Designing a minibinder against an Archangiaceae diguanylate cyclase

An arginine in a surface loop was the most distinctive residue of this site, placing a positive charge directly beside a nonpolar leucine and proline. It belonged to the target, a diguanylate cyclase from Archangiaceae, whose sequence here may represent a single domain. Every structure and binding outcome below came from computation, and none from experiment.

Target sequence: MSERAPQVCPRTGAYLRPHFEELLARAVSDAHQARLPLTVLWVDVDETQEGNDAHGREAMDGALSALVDELAAELDGRGPIGRTEGDAFAALLYAVTPDMGERLAERMRRRFAARRFGPEPAGFHLTVSVGVAALRPQEPYGNLLDAAEAACLQAKQAGRDRVVRR

The starting minibinder, 79 residues long: SLKEKIKEAIKEKEEEGNEKAVEILKTVLWLLDLFGDDVDEEEVEKELDEQLERLEEYNKKNGDDDDDDDKEEKKKKKK

Computed backbone of the complex, before any changes:
Amino acid sequence: MSERAPQVCPRTGAYLRPHFEELLARAVSDAHQARLPLTVLWVDVDETQEGNDAHGREAMDGALSALVDELAAELDGRGPIGRTEGDAFAALLYAVTPDMGERLAERMRRRFAARRFGPEPAGFHLTVSVGVAALRPQEPYGNLLDAAEAACLQAKQAGRDRVVRR
Amino acid sequence: SLKEKIKEAIKEKEEEGNEKAVEILKTVLWLLDLFGDDVDEEEVEKELDEQLERLEEYNKKNGDDDDDDDKEEKKKKKK
Repeated sequence: MSERAPQVCPRTGAYLRPHFEELLARAVSDAHQARLPLTVLWVDVDETQEGNDAHGREAMDGALSALVDELAAELDGRGPIGRTEGDAFAALLYAVTPDMGERLAERMRRRFAARRFGPEPAGFHLTVSVGVAALRPQEPYGNLLDAAEAACLQAKQAGRDRVVRR
Repeated sequence: SLKEKIKEAIKEKEEEGNEKAVEILKTVLWLLDLFGDDVDEEEVEKELDEQLERLEEYNKKNGDDDDDDDKEEKKKKKK
């Protein structure tokens, strides 16, 4: 049967990685030509295996969908959001400087951490680790995406629930 | 007052049909609404002015197809 949706993740609505990369490549080309800033966020939900074990897969899948909704709401619909790996997402921010990209990432991280998931009345909380990378002169889109991912890994290694900017 | 300057600039750029400038201006206005107390408006204005200046330079080099905008290419598609 069909193995995957061609363009978006049906659970979260985020673009599948190949389509997100196509959008990113086009945005990078445009930003280079017009010499405008472009920033990528890489967002990874912290400790998802432990969450699955403690709260069940359906609750964690709901949290992934809520992350995408929170990202979209935080960005006011301004940038494509892609699902880059199982529990990781990226957002593309055209005309956003690295300083402002970091502020947006921090705001989103705080709002997600404050959000309650799962059934009432107890519920639970999750956090994200976020990498931020802004486009450098002549940088290929793949290097930009890799830099955002590497910054997210640094956030995880530093203790999670934080933003790191390249 | 920077927000008001930006709102006026948006109207001006919309009348000019400068969609990329409108996008930049709306993005900066949105960021100011989110972070007002926590941003240095002088730095934001400086960055915005630099972005708009670079866009203007780009448009001057590449963007004067002022007489034939889209009359010939409408046909493509699909159809």

That arginine was Arg35. The binder's third helix ran alongside it, covering the target from Gln33 to Pro37. The second helix reached target Leu36 and Tyr94, and laid its own Trp30, Leu31, Leu34 and Phe35 across a surface formed by target Leu75, Asp76, Arg78, Met100, Arg103, Leu104 and Arg107. Each candidate was made from the best design so far and compared with it.

1. The change Q51L, in the third helix, was predicted to destabilize the complex. Binder Gln51 had rested against target Leu36 and Pro37, whereas leucine met only Leu36. A nonpolar side chain suits such neighbours in principle, but leucine branches early and may have lacked the reach to cover both. The starting design was retained.

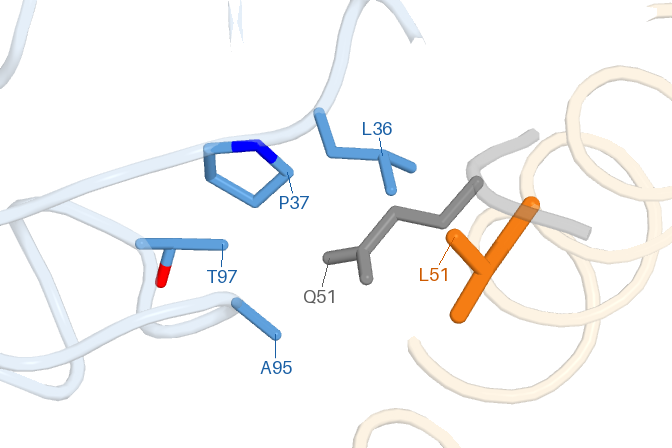
Q51L is shown near target Leu36, Pro37, Ala95 and Thr97, with the old side chain in gray, the new one in orange and target residues in blue. Dashes in these pictures mark polar contacts in a single prediction; the description keeps to bonds found in a majority of the models.

2. With A21M in the second helix, the candidate was predicted to bind worse, and it was dropped. Neither alanine nor methionine made lasting contact with the target, so the contacts did not explain the loss.

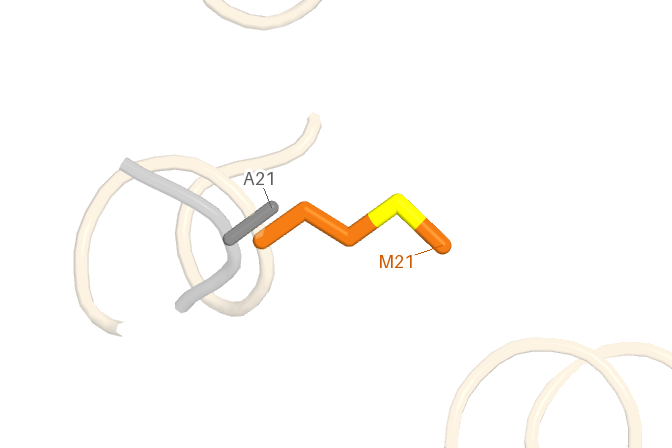
A21M is shown, with no target residue close enough to draw.

3. Y58S, in the third helix, was predicted to be neutral. Binder Tyr58 had lain against target Gln33 and Ala34 and formed a hydrogen bond to Gln33. Serine gave up the packing but bonded to the backbone of Gln33, which may have offset the loss of the ring. Tyrosine stayed in place.

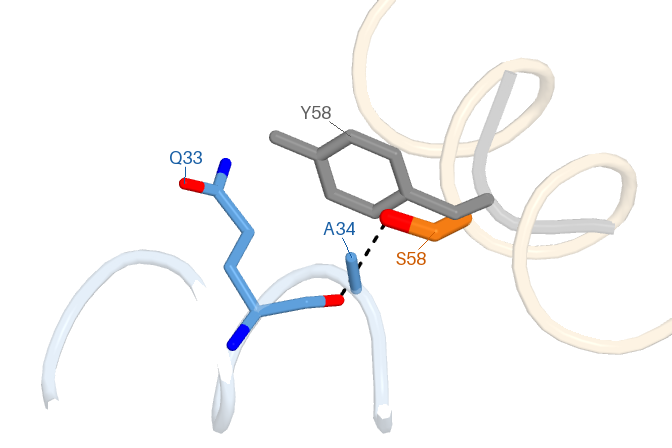
Y58S is shown beside target Gln33 and Ala34.

4. Together, K26E in the second helix and Q51M in the third were predicted to stabilize the complex. Binder position 26 only grazed target Arg78 before and after, although glutamate is the more compatible charge near an arginine. Met51 kept the contacts with target Leu36 and Pro37 and, in this model, also reached Ala95. Long and unbranched, methionine plausibly offered nonpolar surface with the reach that leucine had lacked, but neither change was tested alone. Both were carried forward.

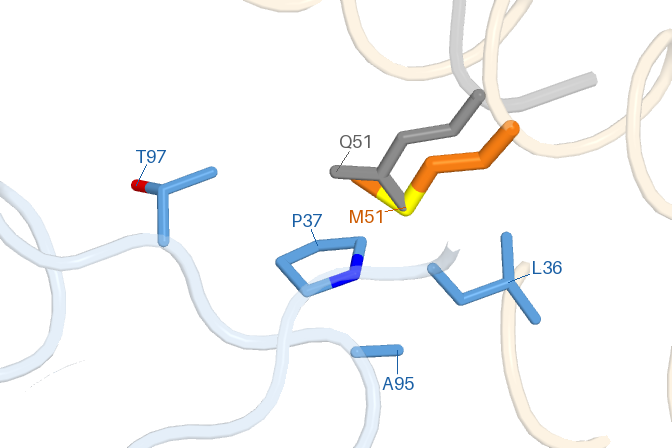
Q51M is shown with target Leu36, Pro37, Ala95 and Thr97.

5. The candidate carrying R54N in the third helix and K71L in the tail was predicted to bind better. Binder Arg54 had leaned on target Arg35 and hydrogen-bonded to its backbone. Asparagine preserved both interactions, added a hydrogen bond to the Arg35 side chain, and removed a positive charge from its vicinity. Position 71 had no persistent target contact in either form, which made R54N the likelier cause without proving it. This candidate became the best design so far.

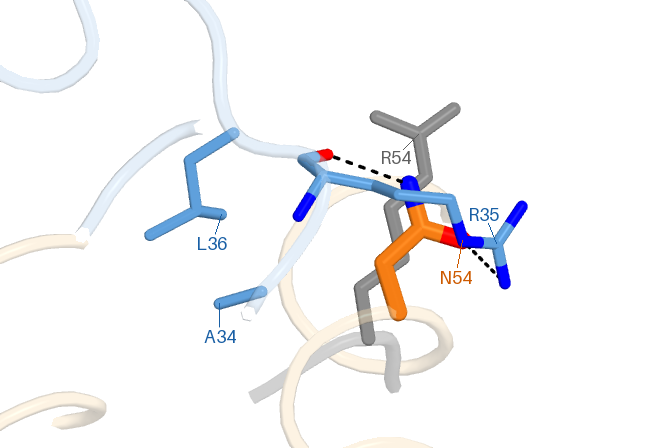
R54N is shown next to target Ala34, Arg35 and Leu36.

6. T27S in the second helix, combined with Y58Q, was predicted to be strongly deleterious. Binder Thr27 had lightly brushed target Arg78, Tyr94, Ala95 and Val96, while serine, a methyl group smaller, brushed only Arg78. Gln58 still lay against target Gln33 and Ala34 but lacked tyrosine's hydrogen bond. The threonine methyl may have filled a small hollow, or the lost bond may have mattered; the pairing left this unresolved. Neither change was kept.

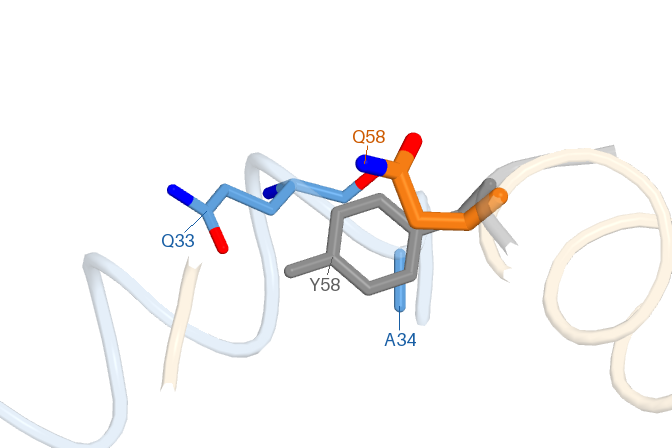
Y58Q is shown beside target Gln33 and Ala34.

7. W30F in the second helix and M51K in the third were predicted to destabilize the complex greatly. Binder Trp30 had spanned target Leu75, Asp76, Arg78 and Leu104. The smaller phenylalanine ring gained Glu74 but no longer reached Leu104. Lys51 maintained contact with target Leu36 and Pro37 and even hydrogen-bonded to the backbone of Ala95, yet it brought a charge into largely nonpolar surroundings. Poorer coverage of Leu104, the cost of stripping water from lysine, or both could have been responsible. The pair was discarded.

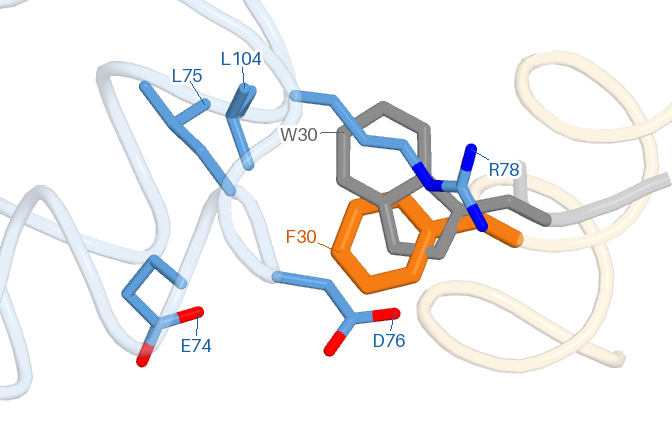
W30F is shown among target Glu74, Leu75, Asp76, Arg78 and Leu104.

8. On its own, L55V in the third helix was predicted to be beneficial. Binder Leu55 had only skimmed target Ala34, whereas valine settled against Leu36. Elsewhere, binder Lys20 gained contact with target Ala34 and Leu36, and Tyr58 lost its hydrogen bond to target Gln33. The smaller side chain seemed to let both helices seat more closely around Leu36, outweighing the lost bond. Val55 joined the best design so far.

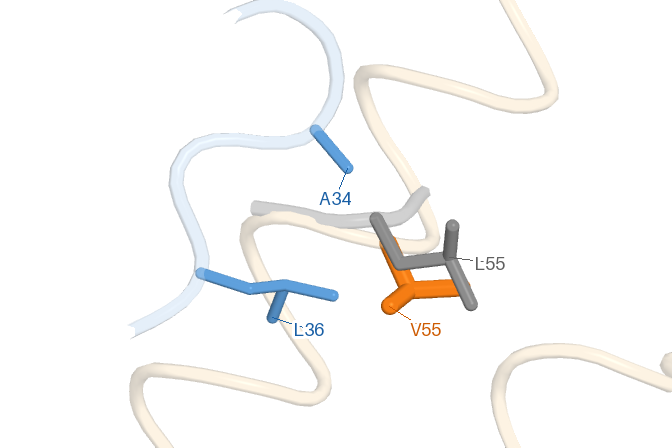
L55V is shown with target Ala34 and Leu36.

9. K5E in the first helix and E72V in the tail were predicted to leave binding about the same. Neither position engaged the target before or after, which probably explained why even a charge reversal went unnoticed. The changes were not adopted.

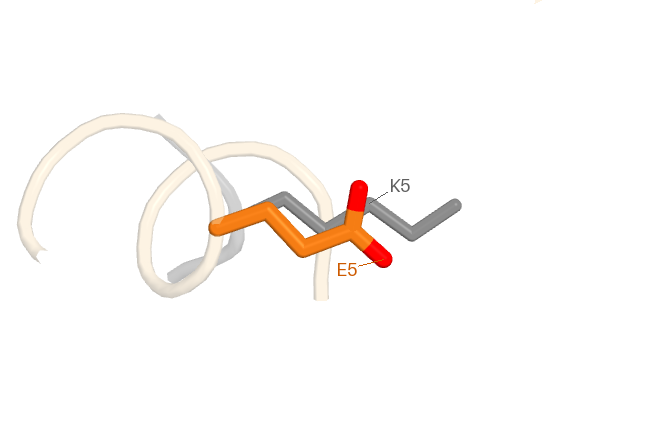
K5E is shown, with no target residue near enough to include.

10. The tail change K75L was predicted to be neutral and was not kept. Like the lysine it replaced, leucine found no stable partner on the target, so its nonpolar surface presumably added nothing to the interface.

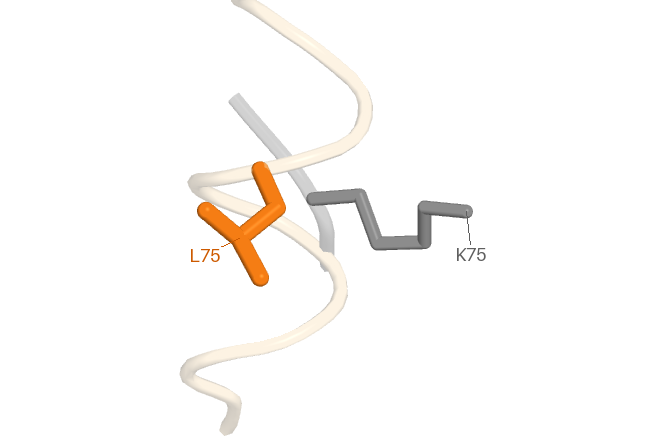
K75L is shown, with no target residue within drawing distance.

11. D70E, also in the tail, was predicted neither to stabilize nor to destabilize the complex. It lengthened the side chain while preserving the charge, and neither residue held a contact with the target. Binder Asp70 remained.

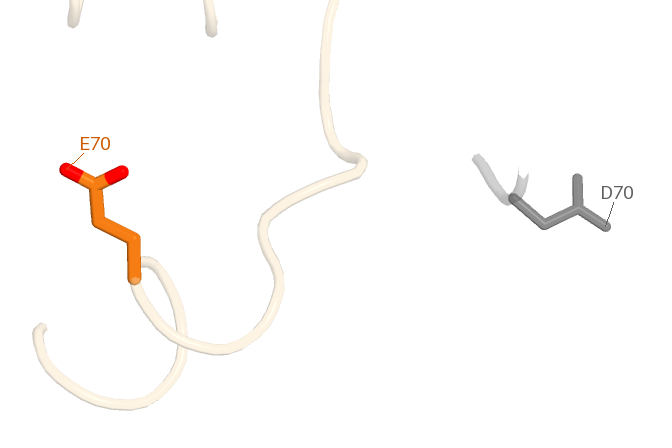
D70E is shown with the old binder laid onto the new pose and no target residue close enough to draw.

12. With E57W and Y58Q, neighbours in the third helix, the candidate was predicted to bind worse. Binder Glu57 had formed a salt bridge with target Arg35, and tryptophan replaced it with no lasting contact at all. Gln58 stayed against target Gln33 and Ala34 and bonded to the Gln33 backbone, while binder Lys20 lost touch with Ala34. The missing salt bridge was a natural explanation, though Y58Q had now appeared in two unfavorable pairs and could not be cleared. Both changes were rejected.

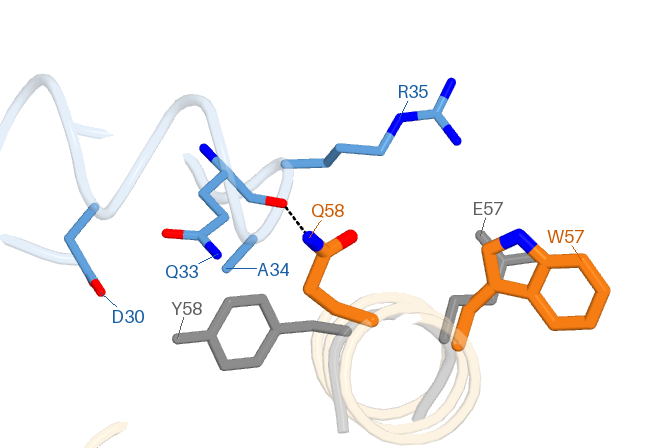
E57W and Y58Q are shown with target Asp30, Gln33, Ala34 and Arg35.

13. K61R in the third helix and K74M in the tail were predicted to be neutral together. Unlike the original lysine, binder Arg61 hydrogen-bonded to the backbone of target Gln33, but it also brought its positive charge close to target Arg35. The two effects may have cancelled. Position 74 stayed out of the interface, and the best design so far was unchanged.

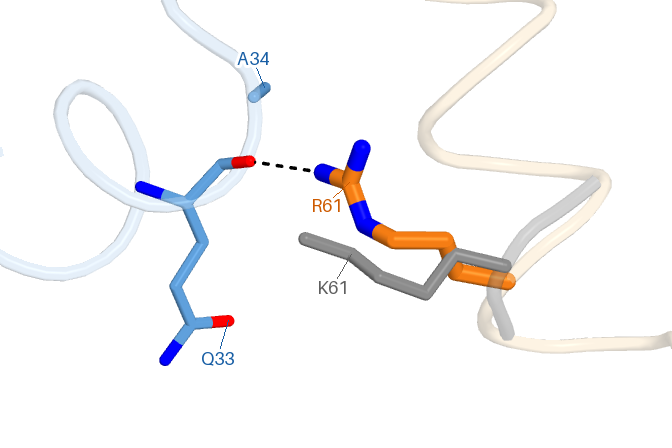
K61R is shown near target Gln33 and Ala34.

14. Pairing K75L with K77G gave a candidate predicted to bind no better and no worse, and it was set aside. Neither tail position had a settled target contact in either design, consistent with the result for K75L alone.

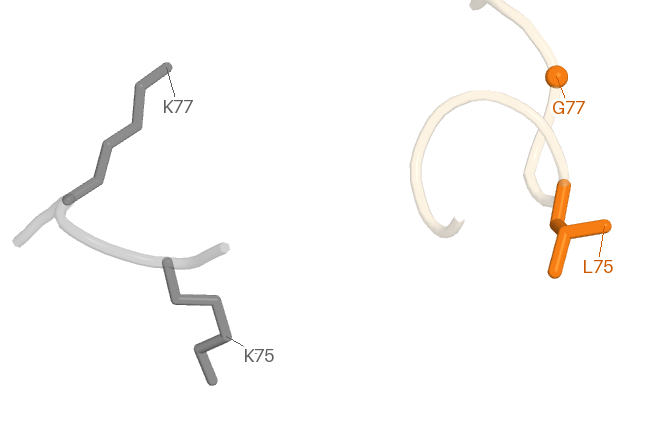
K75L and K77G are shown with the old binder superimposed on the new pose and no target residue near enough to draw.

15. E23F in the second helix, together with D70E, was predicted to be neutral. Binder Glu23 already rested on target Tyr94, and phenylalanine did the same, while position 70 again made no regular contact. An aromatic ring can suit a tyrosine neighbour, but here it apparently offered little beyond what glutamate supplied. Neither change was retained.

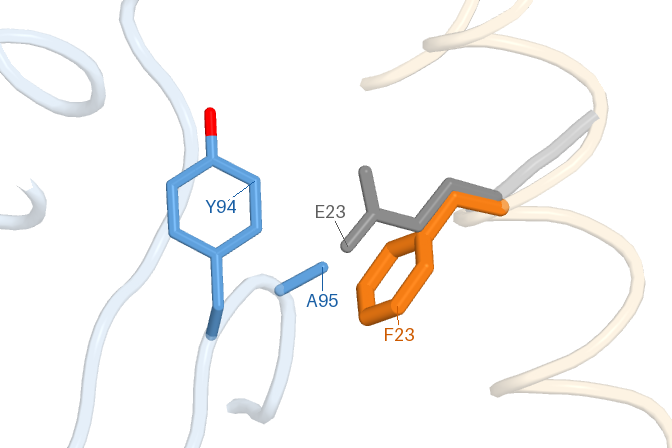
E23F is shown beside target Tyr94 and Ala95.

16. F35Y, in the second helix, was predicted to be deleterious. Binder Phe35 had nestled among target Met100, Arg103, Leu104 and Arg107. Tyrosine gained a hydrogen bond to target Glu74 but lost Met100, and binder Leu34 came away from target Arg107. Accommodating the hydroxyl probably shifted the ring, costing more in packing than the new bond returned. Phenylalanine was kept.

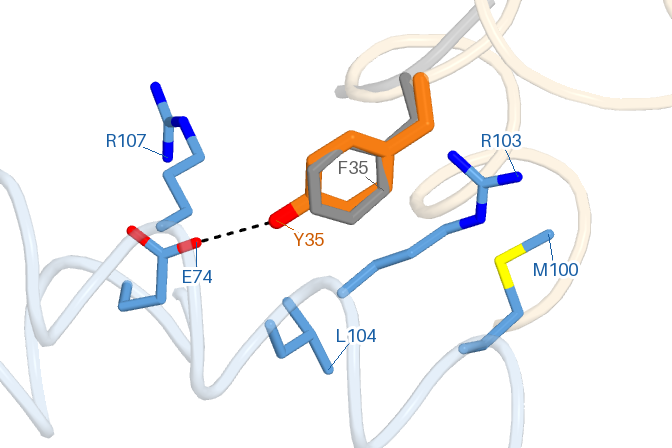
F35Y is shown among target Glu74, Met100, Arg103, Leu104 and Arg107.

17. E23F, this time with K46E in the third helix, was predicted to leave the stability of the complex essentially unchanged. Binder Phe23 met target Ala95 as well as Tyr94, but binder Lys20 lost its contact with target Leu36, perhaps an even exchange. Position 46 did not engage the target with either charge. The pair was not carried forward.

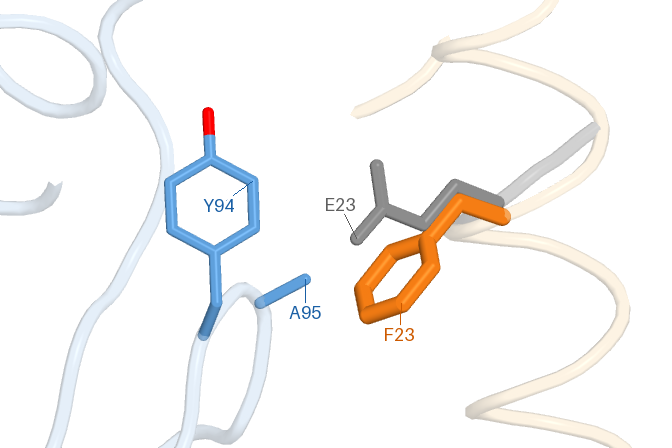
E23F is shown with target Tyr94 and Ala95.

The best design overall was candidate 8, which carried K26E, Q51M, R54N, L55V and K71L. It was predicted to bind far better than the starting design, and its interface was modelled with confidence.

Final sequence: SLKEKIKEAIKEKEEEGNEKAVEILETVLWLLDLFGDDVDEEEVEKELDEMLENVEEYNKKNGDDDDDDDLEEKKKKKK

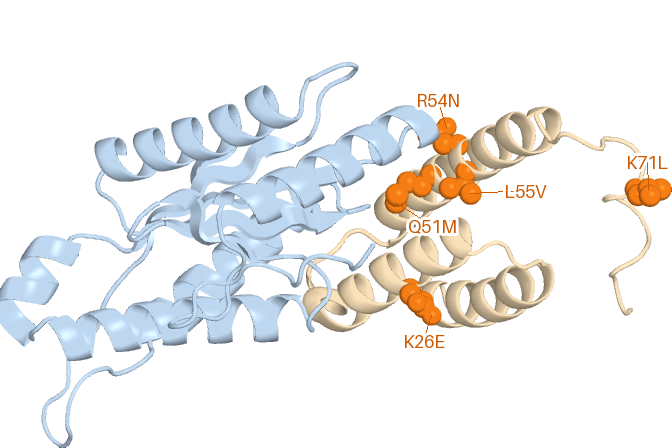
The whole final complex is shown with the target in pale blue, the binder in pale orange and the side chains that differ from the start as orange spheres.

On the second helix, the predictions favored keeping large nonpolar side chains over target Leu75, Met100, Leu104 and the neighbouring arginines. Binder Trp30, Leu31, Leu34 and Phe35 carried this part of the interface. The clearest evidence was at position 35, where phenylalanine was preferred to tyrosine. Trp30 and Thr27 also seemed worth preserving, although their smaller replacements were tested only alongside other changes.

Around target Leu36 and Pro37, the predictions favored a close nonpolar fit, with a long, unbranched methionine at binder position 51 and a compact valine at 55. Binder Ile24 and Lys20 completed the cover of Leu36, and Lys20 also formed a salt bridge with target Asp30. Target Arg35 appeared best served by a neutral hydrogen-bonding residue at binder position 54 and an acidic one at 57, while position 58 accepted serine in place of tyrosine.

The predictions argued against leucine at binder position 51 and methionine at 21 and, less directly, against a charge at 51 or extra positive charge near target Arg35. Changes confined to the tail brought no predicted gain. Across these candidates, a new hydrogen bond was no guarantee of better predicted binding, and the favored designs were those that kept or extended the nonpolar packing.